Client: How does a nanobody grip a helical surface where greasy side chains lie among charges and amides? The target is a YlbF family regulator from an Oscillospiraceae bacterium.

Target: MDIIELSRELGRKIQQEESYVALQEANKAVEADEALQALIGEFNLHKLQLNEKLTAAERDEEAIKELNTKMRTLYADIMANDSMIKLNEAKNTFDGIMQRVFAIVSNSANGEDPNTTDYHACTGSCSTCGGCH

Starting nanobody: QVQLVESGGGLVQPGGSLRLSCAASGFTLRDYYSSWVRQAPGEGFEWVSSITRSGHAYDGDSAKGRFTTSRDDAKNTLYLQMSNLQPEDTGVYYCATFDNDIGYFDDDSWGQGTQVTVSS

A model of the two together, with the target as the first chain:
Amino acid sequence: MDIIELSRELGRKIQQEESYVALQEANKAVEADEALQALIGEFNLHKLQLNEKLTAAERDEEAIKELNTKMRTLYADIMANDSMIKLNEAKNTFDGIMQRVFAIVSNSANGEDPNTTDYHACTGSCSTCGGCH
Amino acid sequence: QVQLVESGGGLVQPGGSLRLSCAASGFTLRDYYSSWVRQAPGEGFEWVSSITRSGHAYDGDSAKGRFTTSRDDAKNTLYLQMSNLQPEDTGVYYCATFDNDIGYFDDDSWGQGTQVTVSS
């Protein structure tokens, strides 16, 4: 099996991961969650209210502060929704696996031993992490 | 540059129909949760409808049974088909977007609106 065929097998294995399946199911739940979609709609409504106050000839700074607080509360409610929590958890788990897969492939291409190489946590500045080469 | 441009408003008689458009440029509309919002003269904003990234529409109470929200991904355009319009539907109609991954306000994520007037 050549390297391209191996990559296709890896793709098939990725789609069989429990975390991949959970991510697909969680995404469907978010899309079907009527209460969550209503919260998102309300957030979009308040974007327009805030823009109206920001572009007014005379700025009402107290109203702007109130709207910013309300939008932060709505965002917190969106992120606290059970469907959204499950989506974020599934995404975090799947992204962690993919980070390891990409690290093993990339490190091997740079001459590390494929049997032992893995994701390396950054221990220094973020500006040098992952792209320090 | 990110832009949303609403169009298709106008003057209609009670019971009439209009199709509003919201053309997006500088970003892919399908990646966002999009909403139609309206403002009647001298009143606050009211949520009309939303559409998910996969194309599922959710309607506000005032829109149920009369308005249909859709998106044409090839044209990067959101639509609101309005029917059986009443004087209470008079106002400026806006589109706006939300992305749960960014979680911050984007000043270019709404348009300047299109006027709908239902004469009575």

Consultant: It has to cover nonpolar patches while leaving polar groups with partners or water. All structures and outcomes here are computed; nothing is measured. Numbering is sequential along each chain, following no antibody scheme.

Client: Binder framework S35 grazes target N44, and S109 in CDR3 has no lasting contact. What's the likely effect of S35N with S109P?

Consultant: A predicted loss in binding, so the start remains the running best. No reliable pose emerges to show which substitution is responsible.

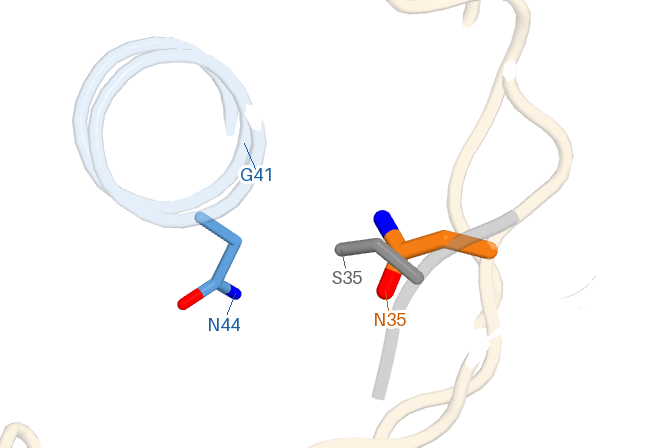
S35N beside target G41 and N44, with the old side chain gray, the new one orange and target residues blue. These views use one predicted model apiece and draw its polar contacts as dashes; the description keeps to bonds found in a majority of the models.

Client: In CDR2, Y58 hydrogen-bonds to the target's E31 backbone and rests against E34 and Q37. Binder F105 brushes target K47, while binder R30 lacks a partner. Is predicted binding better after R30S, Y58H and F105T, or not?

Consultant: Better, yes, and all three carry forward. H58 keeps the backbone bond and meets target A32 and Q37, while S30 and T105 touch little or nothing. Binder H56 gains contact with target E31, and binder D101 a backbone hydrogen bond with target K47. No single substitution can take the credit.

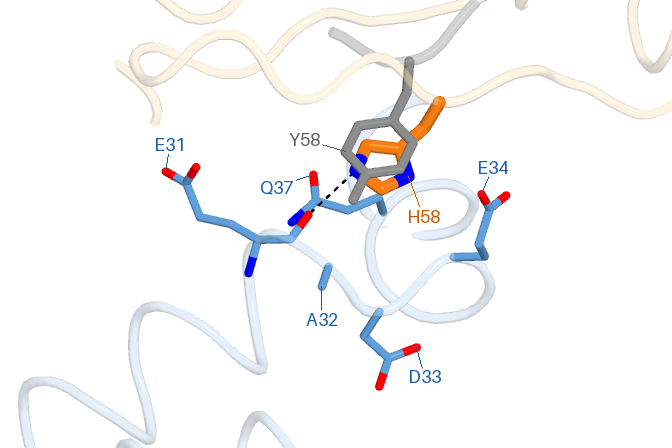
Y58H near target E31, A32, E34 and Q37.

Client: Binder Y104 only skims target K47. How's binding affected by Y104F?

Consultant: It isn't, really, in the prediction, so tyrosine stays. F104 finds no stable contact, and the D101 bond disappears without evident cost.

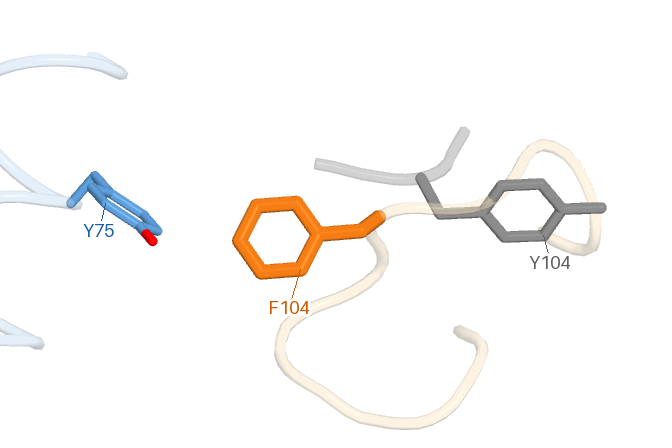
Y104F beside target Y75.

Client: Binder Y33 hydrogen-bonds to target Q37, D101 has that backbone bond, and S109 is unengaged. Are Y33W, D101V and S109G likely to strengthen binding?

Consultant: No, they're predicted to be neutral, and aren't kept. W33 still bonds to target Q37 and adds E31, V101 trades target K47 for I40, and G109 stays unengaged. Gains and losses may cancel.

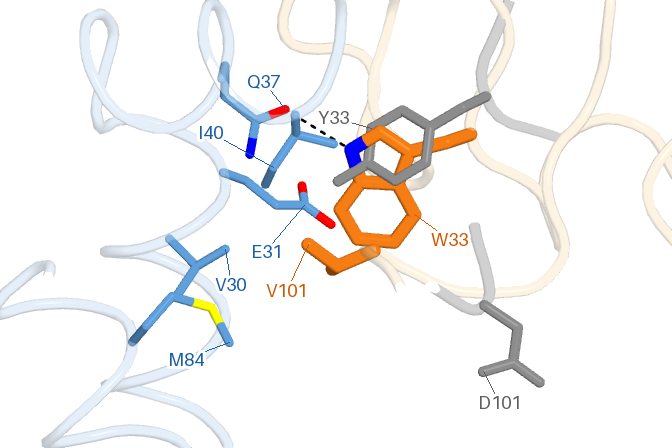
Y33W and D101V near target E31, Q37 and I40.

Client: Binder A96 lightly touches target L48, and binder N100 has no regular partner. What's the likely effect of A96N with N100Y?

Consultant: A loss in modelled binding, so both are dropped. N96 hydrogen-bonds to target N44, and Y100 covers target V30, I40 and M84. But binder V37, W47 and F98 each lose a contact, suggesting that the additions disturb the existing fit.

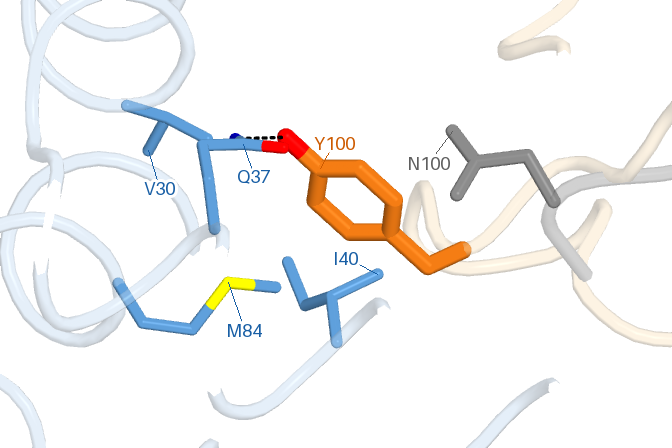
N100Y among target V30, I40 and M84.

Client: From that same unengaged asparagine, is binding better after N100K, or not?

Consultant: Better, the prediction says, making this the running best. The lysine has no persistent contact either, but binder I102 now lies against target I40, and the D101 bond goes. The benefit may be indirect, through how CDR3 sits.

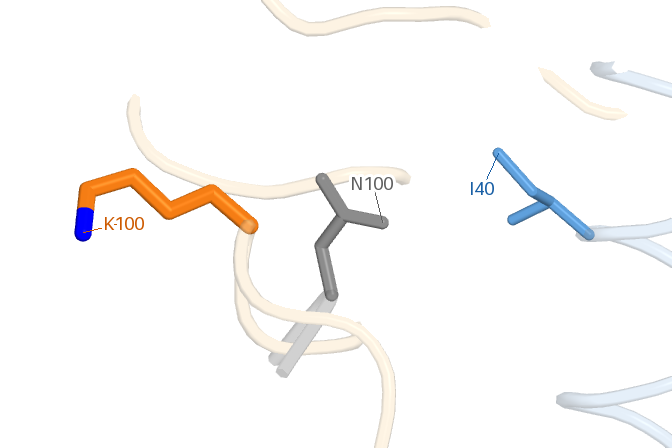
N100K beside target I40.

Client: Binder F98 presses against target N44 and L48. Y33 now just grazes target V30 and Q37, and binder R53 grazes target E31. How's binding affected by Y33K, R53N and F98M?

Consultant: Very negatively, as modelled, and the variant is discarded. It has no dependable pose. Losing two aromatic rings could matter, but the substitutions can't be separated.

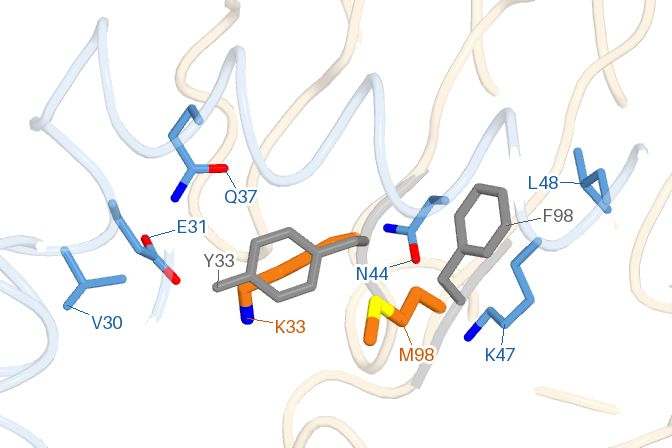
F98M and Y33K laid onto the earlier design's pose, near target V30, Q37, N44 and L48.

Client: Binder G103 makes a backbone hydrogen bond with target K47, and R53 still brushes target E31. Are R53I and G103L likely to strengthen binding?

Consultant: Yes, a gain is predicted, and both join the running best. L103 leans on target Y75, binder I102 takes over the backbone bond, and I53 remains marginal. Added nonpolar contact is a plausible reason, though the leucine isn't tested alone.

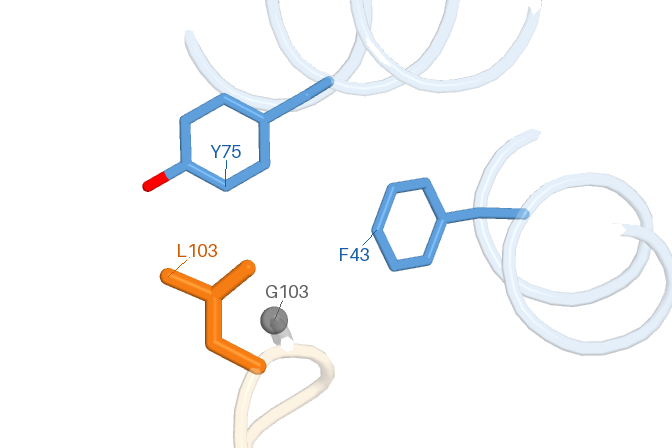
G103L near target F43 and Y75.

Client: Besides that bond, I102 now nestles among target I40, F43, Y75 and I78. What's the likely effect of I102L?

Consultant: No real change in expected binding, so isoleucine stays. Leucine keeps the same contacts, suggesting that this hydrophobic patch accepts either shape.

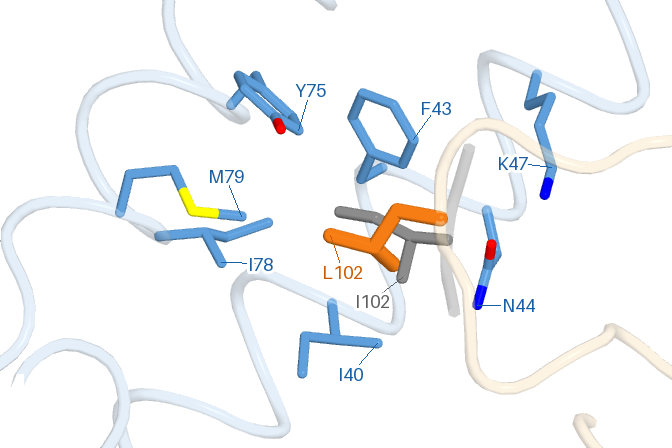
I102L among target I40, F43, K47, Y75 and I78.

Client: Binder H58 bonds to the target's E31 backbone and touches A32, E34 and Q37. I102 fills its patch, and Y104 skims target K47. Is binding better after H58Y, I102L and Y104D, or not?

Consultant: Not better; it's predicted to be about unchanged, and none is kept. Y58 loses target A32 and L102 loses target I40, but their hydrogen bonds persist. D104 hardly reaches target K47, so the opposite charges form no salt bridge.

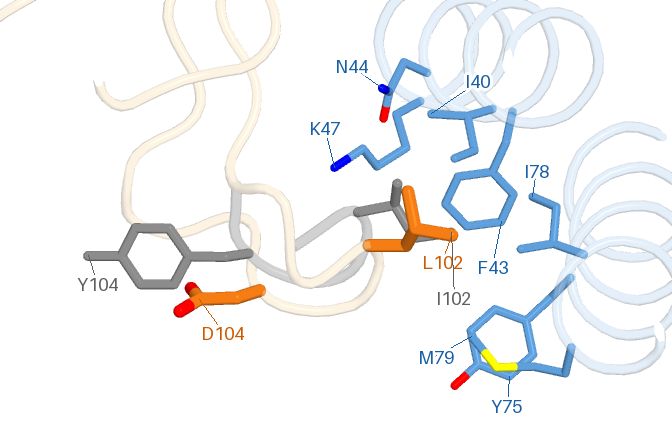
I102L and Y104D near target F43, K47, Y75 and I78.

Client: Binder F98 lies across target N44, K47 and L48, with I102 in the hydrophobic patch. How's binding affected by F98E with I102E?

Consultant: Negatively, by a large predicted margin, so the running best stands. No trustworthy pose remains. Burying carboxylates against nonpolar surfaces is probably costly, though either substitution could dominate.

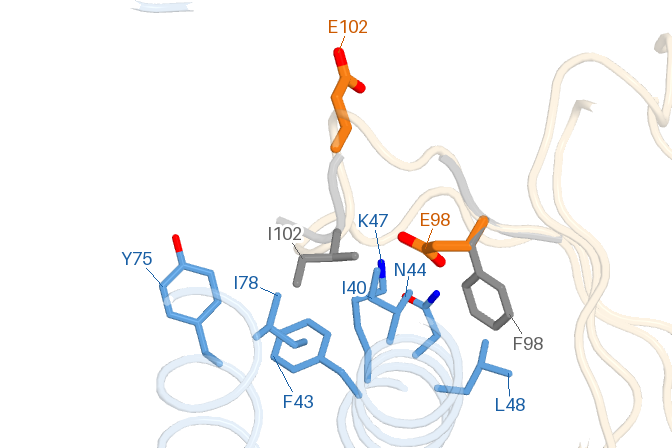
I102E and F98E laid onto the earlier design's pose, near target I40, F43, K47 and L48.

Client: With H58 holding the target's E31 backbone, is H58Y alone likely to strengthen binding?

Consultant: No, it's computed to be neutral, and histidine stays. Tyrosine preserves that bond and the contacts with target E34 and Q37, although binder K64 loses its salt bridge to E34. Either ring seems to serve.

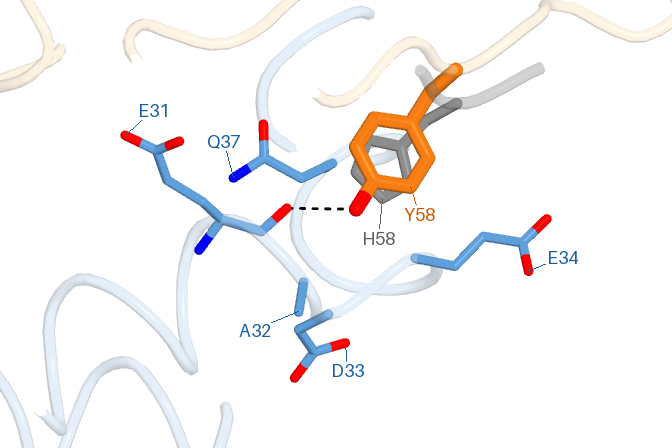
H58Y near target E31, A32, E34 and Q37.

Client: And the likely effect of H58Q, replacing that same histidine?

Consultant: A large loss in predicted binding, so it's dropped. Glutamine bonds to the target backbone at E34 instead of E31 and rests only against Q37. The K64 salt bridge goes, but it does with tyrosine too. More probably, this position needs a ring that both covers the helix and places a hydrogen-bond donor at target E31.

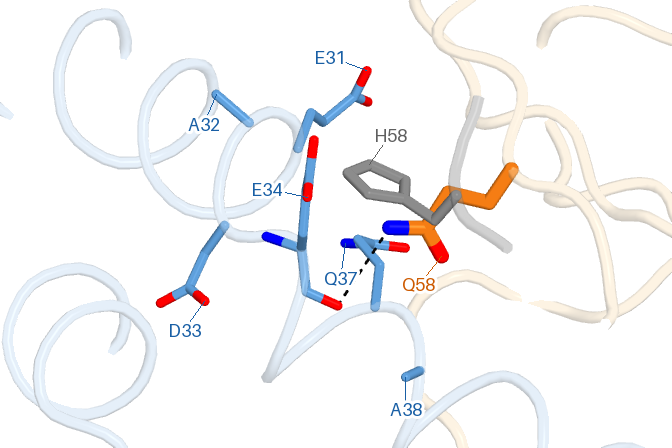
H58Q near target E31, E34 and Q37.

Client: Binder I53 grazes target E31, and F98 spans target N44, K47 and L48. Is binding better after I53N and F98Q, or not?

Consultant: It's predicted to be worse, and neither is kept. N53 remains peripheral, while Q98 retains only target N44. An amide probably replaces the ring poorly against leucine and lysine's carbon chain, although I53N may contribute.

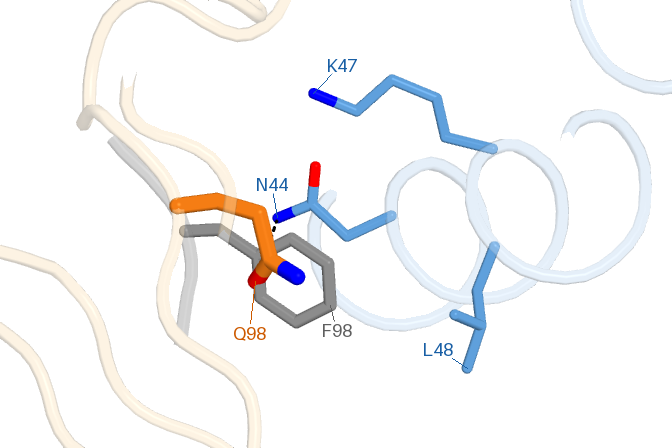
F98Q beside target N44, K47 and L48.

Client: Binder T52 hydrogen-bonds to target E31 and touches Q37, while I102 has its patch and backbone bond. How's binding affected by T52I with I102V?

Consultant: Very negatively in the prediction, so the running best is unchanged. I52 still touches target E31 but has no hydroxyl to bond with it, and neighbouring CDR2 contacts fall away. The shorter V102 keeps only target F43. Either loss could explain the drop.

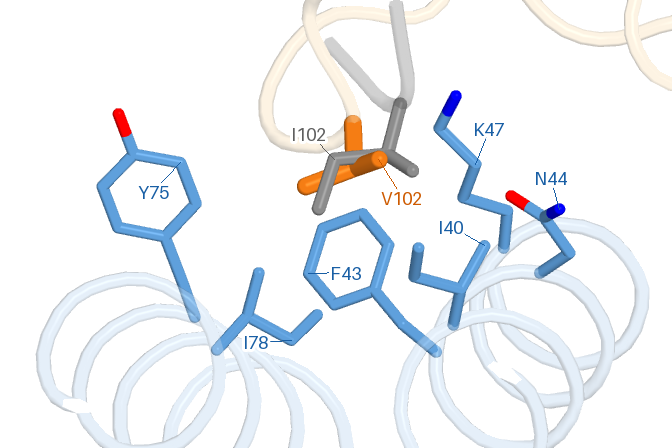
I102V among target I40, F43, Y75 and I78.

Client: Binder S54 makes side-chain and backbone hydrogen bonds with target E31, H56 covers target E31 and A32, and I102 sits as before. Are S54G, H56S and I102L likely to strengthen binding?

Consultant: No, they're expected to be neutral, and aren't adopted. G54 keeps the backbone bond, S56 scarcely meets target E31, and L102 matches isoleucine's contacts. The S54 and H56 side chains appear dispensable here.

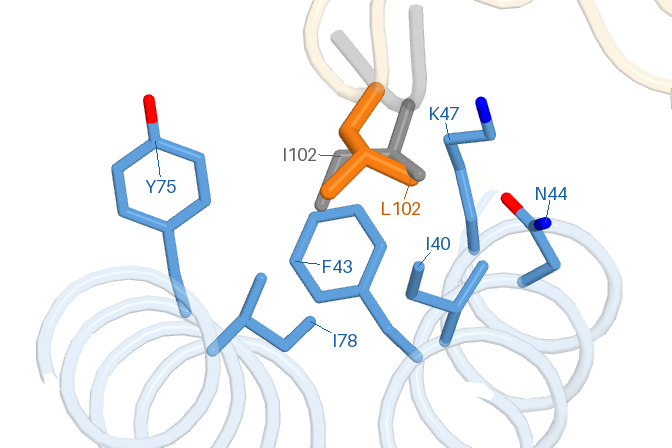
I102L near target I40, F43, K47, Y75 and I78.

Client: Which design comes out best overall?

Consultant: The one carrying R30S, R53I, Y58H, N100K, G103L and F105T. Its predicted binding is far better than the start's, with moderate confidence in the modelled interface.

Its sequence: QVQLVESGGGLVQPGGSLRLSCAASGFTLSDYYSSWVRQAPGEGFEWVSSITISGHAHDGDSAKGRFTTSRDDAKNTLYLQMSNLQPEDTGVYYCATFDKDILYTDDDSWGQGTQVTVSS

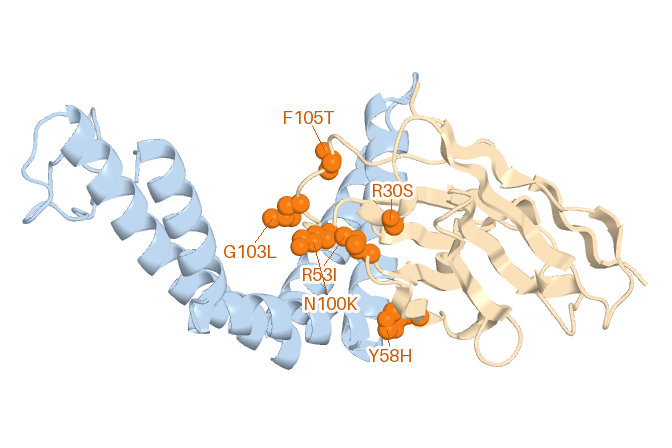
The final complex, with the target pale blue, the binder pale orange and side chains that differ from the start as orange spheres.

Client: What does this target want from a binder?

Consultant: The predictions favor a CDR3 with hydrophobic contacts: isoleucine or leucine at 102 against target I40, F43, Y75 and I78, and probably phenylalanine at 98 over target N44, K47 and L48, with leucine at 103 on target Y75. In CDR2 they favor histidine or tyrosine at 58, bonded to the target's E31 backbone, and probably a hydroxyl at 52 for that glutamate. Framework V37, F45, W47 and W110 cover the target helix from A38 to Q49.

They disfavor glutamine at binder position 58. On the weaker evidence of combined substitutions, they also warn against polar or charged replacements at 98, acidic or shorter ones at 102, and new contacts gained at the expense of the existing fit.